Mutations in a nanobody designed against ADP-ribose pyrophosphatase

The target was ADP-ribose pyrophosphatase from Bacilli: MANYIREIRSKVGHMPIFLNAVAGAVVNEQGQLLLQKRTDAGNWSLPGGMMEYGETFVETLQREMKEDAGLLVEPVKALHTFDQGFTTYPNGDQAQIICRFYLVKPVGGSLAEADPKETLALQYFDFDQLPPLFNQQSRDMISFVQAYLQAH

The starting nanobody, numbered sequentially rather than by an antibody scheme, was: QVQLAESGGGLVQAGGSLRLSCAASGRDFDKFSMGWFRQAPGKERDFVAGINPSGDESYYADSVKGRFTITRDNYKNTLYLQMDSLKPEDTAVYYCKGVVYGPFSWVGFAVWGQGTLVTVSS

Backbone model:
């Protein structure tokens, strides 16, 4: 299946569909957050991506962290599941995007191994000196990381 | 529905300049994040430059930073790429892309142009 979204749209047209995504937060020993500058948008955001049919959330997490950040990871904590990601695209396509958001720890790989087709740049940032972020959803996700770190 | 058409490609000597244009037809051009990508022979399509809907934030691949400038004119529904100090390694087909994203950057509605060839001779 080359692209799930393209295939399902060919069968259902513009009707609302659910899409599932996973994202991972990496915090280094200095307390800095890993962000990704994506090749398709150029903005800074958290690494993540869409679940493929047949995957678990953790399988998606591990695949996307390897592709986007070059890292082999283990989940530390499921920080939140965002379920209010409604959108209507310019062509009339409607989606509700559900995103399971993890704190992760690296257990292998390196940032140099990130797929250049996915990633323009990777950098750790101090939480009080973040670059311009993609949107408010990205800021909300980062707030869950900060809340977790402050409580633990 | 939005359609994109690139123009302004051609043959240029190293050190020269070109300005690419991408004309958008349809509504809501000012809602699109826009970008330029390029594909050299035998290589995969690479990001060149991007610009947010309002045009006040722009992004560049390291290989073109300082030489290329992306701009947009939301009145004329046109995206531009000013390419200065061109090098032979800039030779590629250049593509215009527009995207409207949902709440997450991993999925959006994308449209592509047909591409315009830029050849930089030494």
């Amino acid at each position: 299946m080359a692209n799930y979204i393209r295939e399902i749209r060919s069968k259902v047209g513009h009707m609302p569909i659910f899409l599932n995504a996973v994202a991972g937060a990496v915090v280094n020993e200095q307390g800095q957050l890993l962000l990704q500058k994506r090749t398709d948008a150029g903005n800074w955001s958290l690494p993540g991506g869409m679940m493929e049919y047949g995957e678990t959330f953790v399988e998606t997490l591990q695949r996307e962290m390897k592709e986007d950040a070059g890292l082999l990871v283990e989940p530390v904590k499921a920080l939140h599941t965002f379920d209010q990601g409604f959108t209507t695209y310019p062509n009339g396509d409607q989606a509700q995007i559900i995103c399971r958001f993890y704190l992760v720890k690296p257990v292998g790989g390196s940032l140099a191994e990130a797929d250049p087709k996915e990633t323009l740049a990777l950098q750790y940032f101090d939480f009080d000196q973040l670059p311009p972020l993609f949107n408010q959803q990205s800021r909300d996700m980062i707030s869950f990381v900060q809340a977790y770190l402050q409580a633990h | 529905q939005v359609q994109l058409a690139e123009s302004g490609g051609g043959l240029v000597q190293a050190g020269g300049s070109l300005r690419l244009s991408c004309a958008a037809s349809g509504r809501d051009f000012d809602k699109f994040s826009m970008g330029w990508f390029r594909q050299a022979p035998g290589k995969e399509r690479d990001f060149v430059a991007g610009i947010n809907p309002s045009g006040d934030e722009s992004y560049y691949a390291d290989s073109v930073k300082g030489r290329f400038t992306i701009t947009r004119d939301n009145y004329k529904n046109t995206l531009y790429l000013q390419m200065d100090s061109l090098k032979p390694e800039d030779t590629a087909v250049y593509y215009c892309k527009g995207v409207v994203y949902g709440p997450f950057s991993w999925v959006g509605f994308a449209v592509w142009g047909q591409g315009t060839l830029v050849t930089v001779s030494s």

Nothing was measured experimentally, and all structures and binding effects were predicted by computation.

The first variant carried G102F in CDR3, where Gly102 lightly touched target Thr87, Tyr89, Phe134 and Asn135. Computed binding went down sharply, and the starting design remained the parent sequence. The variant could not be placed reliably on the target. A phenyl ring probably did not fit this space, or the loop needed a backbone shape that glycine adopts easily.

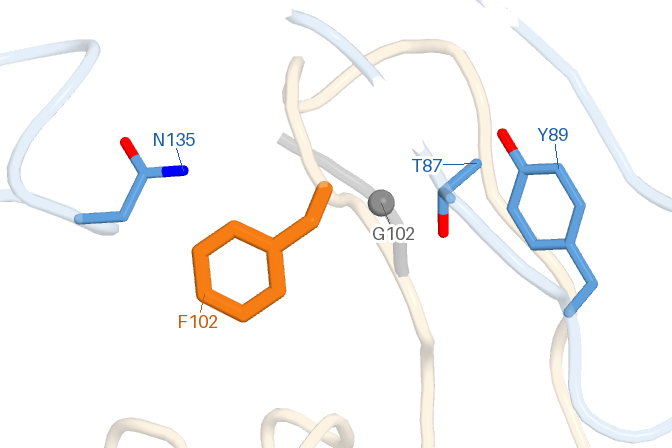
G102F is shown with the old residue in gray, the new side chain in orange, and target Thr87, Tyr89 and Asn135 in blue. Here and below, any dashes link polar atoms that lie close in one sampled model; only those that persist from model to model count as bonds in the text.

E57D shortened an acidic CDR2 side chain that had grazed target Pro132. Predicted binding was improved, and the variant became the parent sequence. Asp57 made only slight contact with target Asn43, which did little to explain the gain. The shorter side chain may have positioned the charge more favorably.

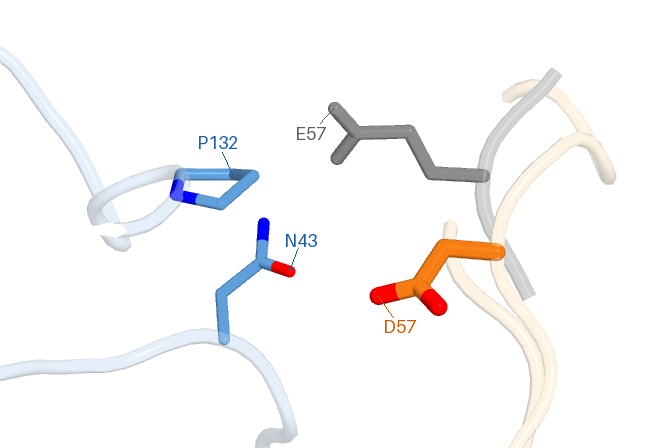
E57D is shown with target Asn43 and Pro132.

G108L added a branched side chain at a CDR3 glycine that lay just within reach of target Tyr89. The variant came out far behind in the prediction. Leu108 only brushed target Asp40 and Tyr89. Binder Phe104 and Val107 gained packing, but binder Trp106 lost its hydrogen bond to the backbone of target Gly48, suggesting that leucine had disturbed the loop while contributing little itself.

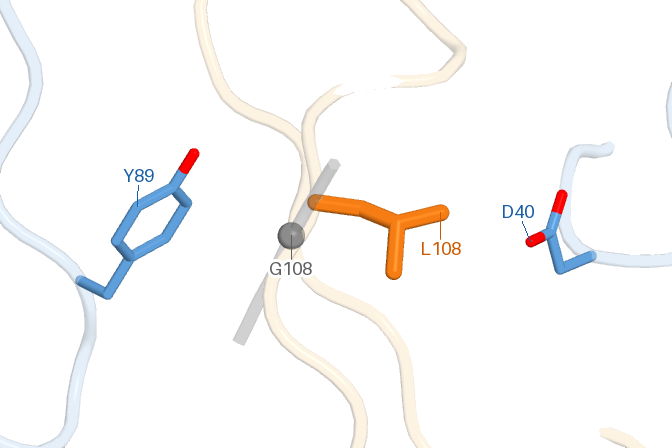
G108L appears beside target Asp40 and Tyr89.

K97Y replaced the lysine at the base of CDR3, which formed a salt bridge with target Asp40. This variant was far inferior by the score and yielded no dependable model of the complex. The bulky ring may have been hard to accommodate beneath the loop, although its effect could not be separated from the loss of charge.

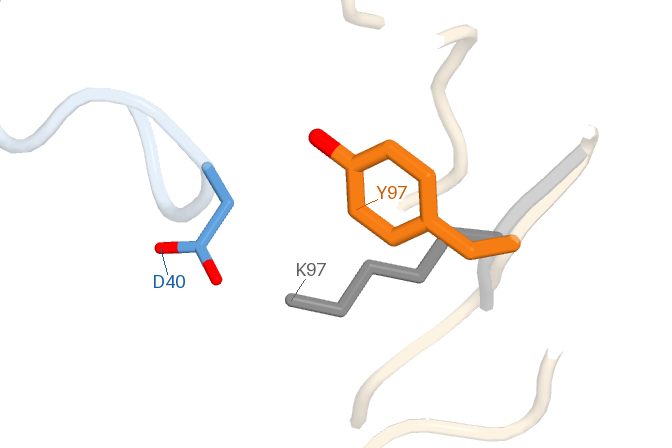
The K97Y variant is overlaid on the parent's pose, with target Asp40 drawn.

S33N altered a CDR1 serine in marginal contact with target Ala41. It came out ahead in the prediction and joined E57D in the parent sequence. Asn33 lightly touched both Asp40 and Ala41 of the target. The longer amide plausibly suited the polar groups of this target loop, though such faint contacts left the reason uncertain.

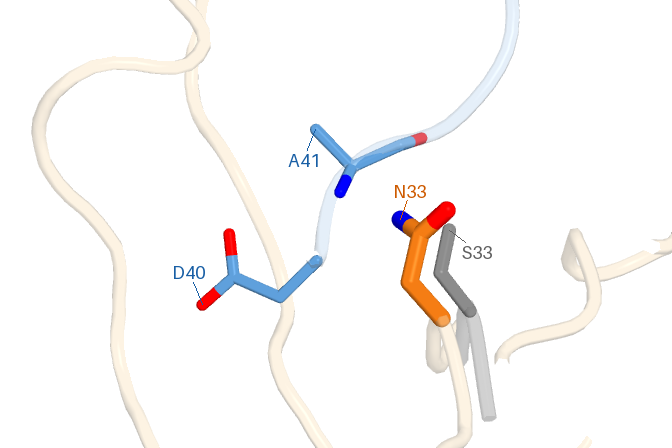
S33N is shown with target Asp40 and Ala41.

N33L exchanged that asparagine, next to target Asp40 and Ala41, for a nonpolar residue of similar size. Predicted binding was greatly reduced. Leu33 packed against target Ala41, while a salt bridge that binder Asp57 made with target Lys37 in the parent disappeared. Since the two side chains are close in bulk, polarity seemed to matter more than added packing here.

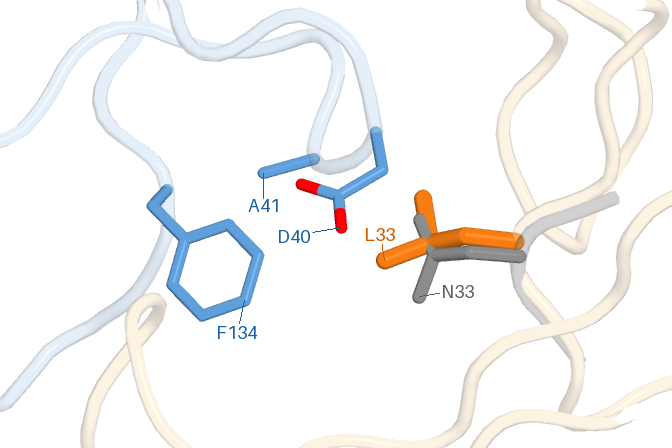
N33L is drawn with target Asp40, Ala41 and Phe134.

F104L removed the CDR3 ring that rested on target Ile97, Cys99 and Gln137. Computed binding went down steeply. Leu104 retained the first two contacts but no longer packed against Gln137. In addition, binder Pro103 lost its packing on target Gln137, and binder Trp106 its packing on target Cys99. Leucine was probably too small to fill the site and brace its neighbors.

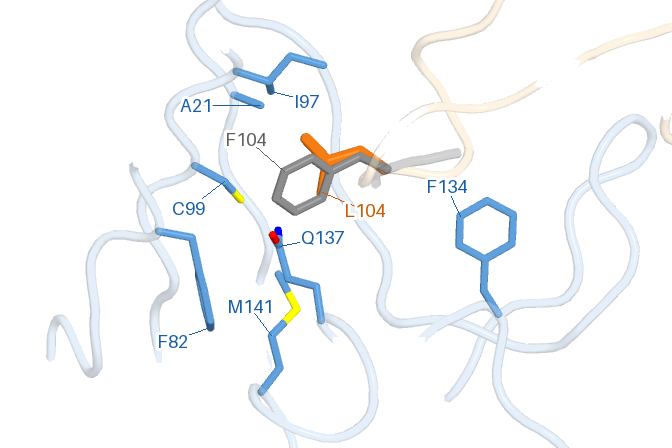
F104L is shown among target residues including Ile97, Cys99, Gln137 and Met141.

D57K reversed the charge of binder Asp57, which paired with target Lys37 and hydrogen-bonded to the backbone of target Asn43. By the score, the result was much inferior to the parent sequence. Lys57 found no stable partner on the target. Loss of the ion pair, perhaps with repulsion from target Lys37, was the likely cause.

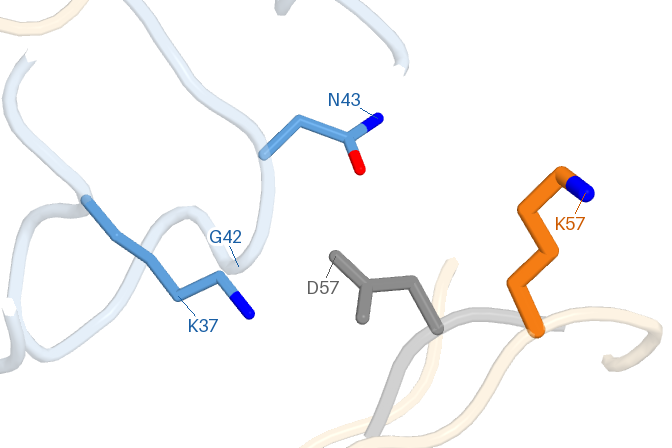
D57K appears with target Lys37, Gly42 and Asn43.

V100P+P103S changed two CDR3 residues. Val100 lay against target Pro90, while Pro103 contacted target Gly85, Thr87 and Gln137 and hydrogen-bonded through its backbone to target Asn135. The pair fell far behind in the prediction, and no reliable binding arrangement emerged. Adding one proline and removing another may have reshaped the loop, but neither mutation could be blamed individually.

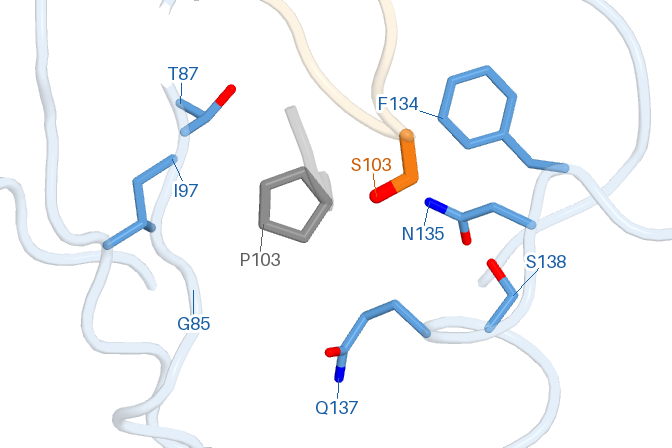
P103S is overlaid on the parent's pose near target Gly85, Thr87, Asn135 and Gln137.

F104I put a beta-branched residue in place of the ring contacting target Ile97, Cys99 and Gln137. Predicted binding was strongly reduced. Ile104 packed only against target Ile97, and binder Pro103 and Trp106 lost the same contacts as with leucine. Hydrophobicity alone apparently could not substitute for the size and flat shape of phenylalanine.

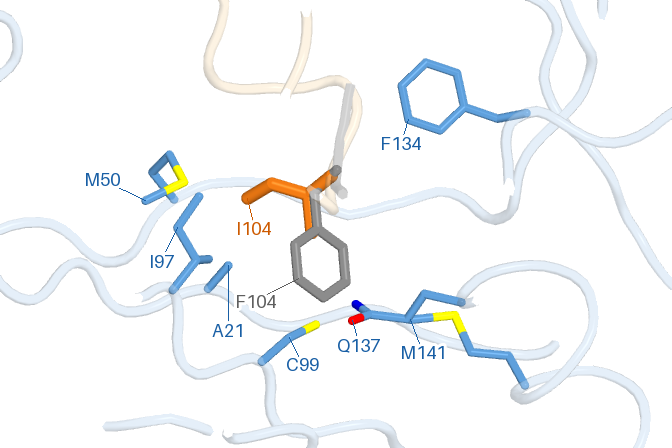
F104I is drawn with target residues including Ile97, Cys99, Gln137 and Met141.

W106G deleted a CDR3 side chain surrounded by target Ala21, Ala23, Arg38, Gly48, Gly49, Met50 and Cys99 and hydrogen-bonded to the Gly48 backbone. Computed binding went down by a wide margin. Gly106 merely skimmed target Arg38, Gly48, Gly49 and Met50. The mutation presumably emptied a pocket whose small lining residues left room for an indole.

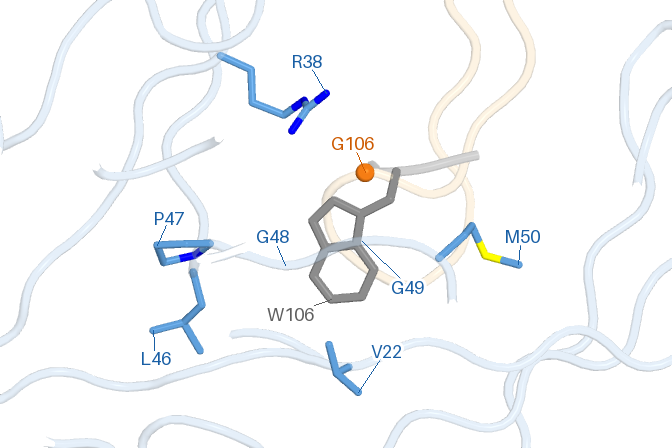
W106G is shown with target residues including Arg38, Gly48, Gly49 and Met50.

V100Q+S105R replaced CDR3 residues that lay against target Pro90 and Phe134, respectively. The variant ranked far below the parent sequence in the prediction. Gln100 kept the Pro90 contact. Arg105 hydrogen-bonded to target Ser45 and the backbones of Ala41 and Asn43, but brought its positive charge close to target Arg38, and binder Lys97 lost its salt bridge. Repulsion or crowding may have outweighed the new bonds, although V100Q could also have contributed.

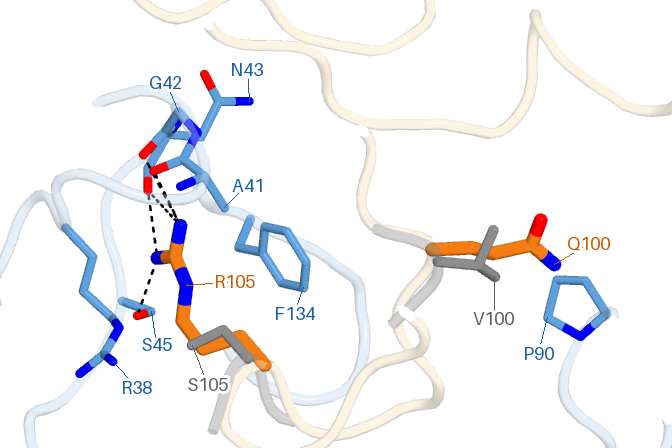
V100Q+S105R is shown with target residues including Arg38, Ser45, Pro90 and Phe134.

N33T+S105K altered the asparagine near target Asp40 and Ala41 together with the serine against target Phe134. Predicted binding was reduced substantially. Thr33 packed against target Ala41, and Lys105 kept the Phe134 contact while hydrogen-bonding to the backbone of target Asn43. Binder Asp57 and Lys97 both lost their salt bridges. A long cation at position 105 was again a possible cause, but the two mutations were not tested separately.

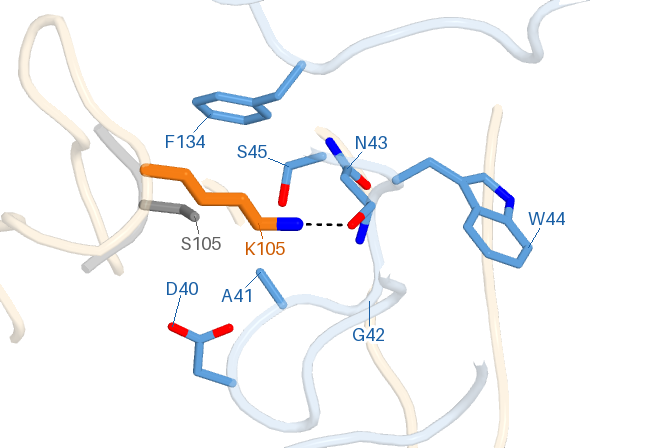
S105K appears with target residues including Asp40, Asn43 and Phe134.

Y101H+S105P changed CDR3 Tyr101, which hydrogen-bonded to the side chain and backbone of target Asp40 and contacted target Ala41 and Phe134, along with Ser105, which also touched Phe134. Computed binding went up markedly, and both mutations entered the parent sequence. His101 kept the tyrosine's contacts except the bond to the Asp40 side chain. Pro105 packed against target Arg38 and Phe134, and its backbone hydrogen-bonded to Arg38. Binder Asn33 gained hydrogen bonds to the backbones of target Asp40 and Gly42, whereas the salt bridge of binder Lys97 was lost and so appeared dispensable here. Proline may have stiffened the loop and the smaller histidine allowed a closer fit, but their separate contributions were unresolved.

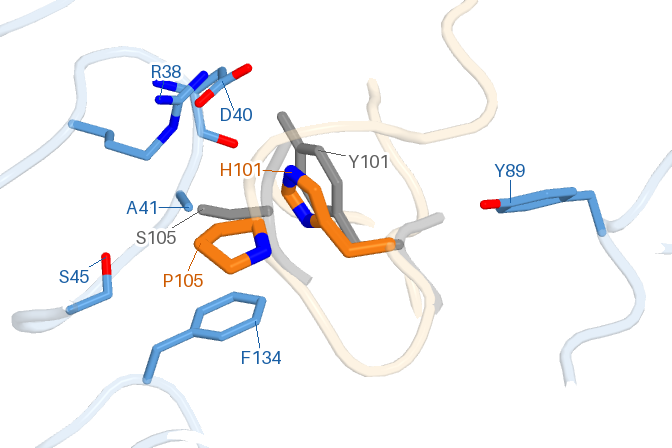
Y101H+S105P is drawn with target residues including Arg38, Asp40, Ala41 and Phe134.

P105M substituted a flexible side chain for the proline contacting target Arg38 and Phe134. The variant was inferior by the score, and the gap was large. Met105 packed against target Arg38, Ala41, Ser45 and Phe134 but lacked the backbone hydrogen bond to Arg38, and binder Asp57 lost its salt bridge and hydrogen bond. Because methionine is uncharged, this suggested that compactness or backbone shape mattered at this position, apart from any effect of charge.

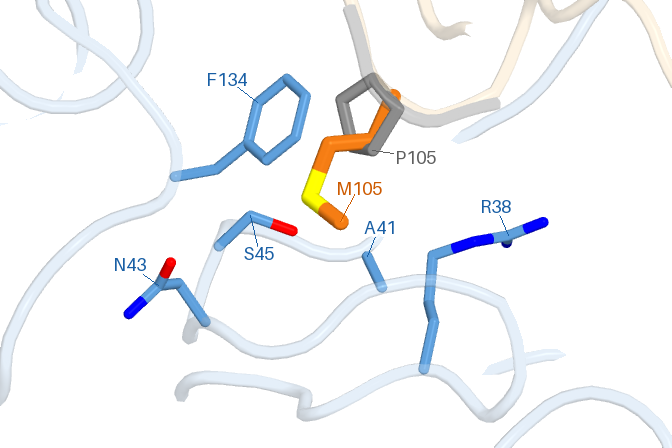
P105M is shown with target Arg38, Ala41, Asn43, Ser45 and Phe134.

F104N introduced a small amide where the ring lay against target Ile97, Cys99, Gln137 and Met141. It came out far behind the parent sequence in the prediction. The nanobody shifted on the target, leaving Asn104 in slight contact with target Arg38, and binder Tyr59 lost its hydrogen bonds to the backbones of target Thr39 and Ala41. The ring had probably helped to anchor the whole binder on this largely nonpolar patch.

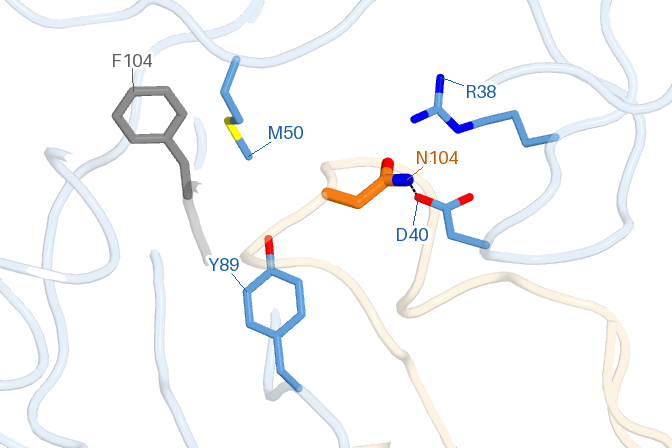
F104N is shown with the parent overlaid on the new pose, beside target Arg38, Asp40, Met50 and Tyr89.

The best design overall, far ahead of the start in predicted binding and with a confidently modelled interface, was E57D+S33N+Y101H+S105P: QVQLAESGGGLVQAGGSLRLSCAASGRDFDKFNMGWFRQAPGKERDFVAGINPSGDDSYYADSVKGRFTITRDNYKNTLYLQMDSLKPEDTAVYYCKGVVHGPFPWVGFAVWGQGTLVTVSS

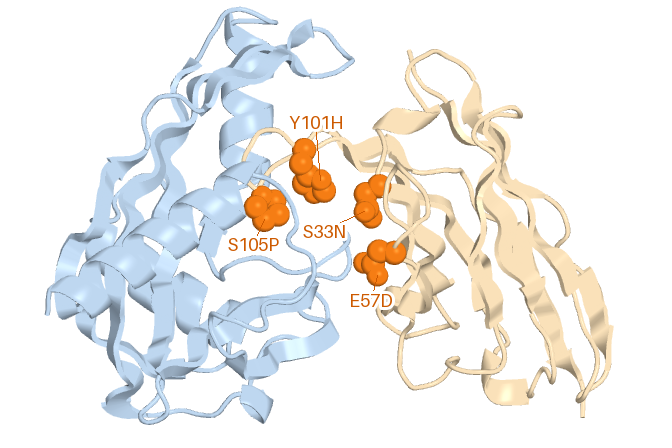
The whole final complex is shown with the target in pale blue, the binder in pale orange and the mutated side chains as orange spheres.

For this target, the predictions favored two aromatic anchors in CDR3. Binder Phe104 covered target Ile97, Cys99, Gln137 and Met141, and binder Trp106 occupied the pocket at target Ala21, Ala23, Gly48 and Gly49. Around these anchors they favored glycine at 102 and 108, retention of Val100 with Pro103, and His101 paired with Pro105 beside target Phe134. Along the polar target stretch from Lys37 to Asn43, they favored an amide at binder position 33 and a short acid at 57. Binder Phe32, Glu44, Phe47, Tyr59, Val107 and Phe109 also contacted the target but were never varied.

The predictions argued against smaller nonaromatic residues at the anchors, bulk at the two glycines, tyrosine at 97, leucine at 33 and a positive charge at 57. Every variant with a long side chain at 105 also had lower computed binding, even though that residue gained contacts.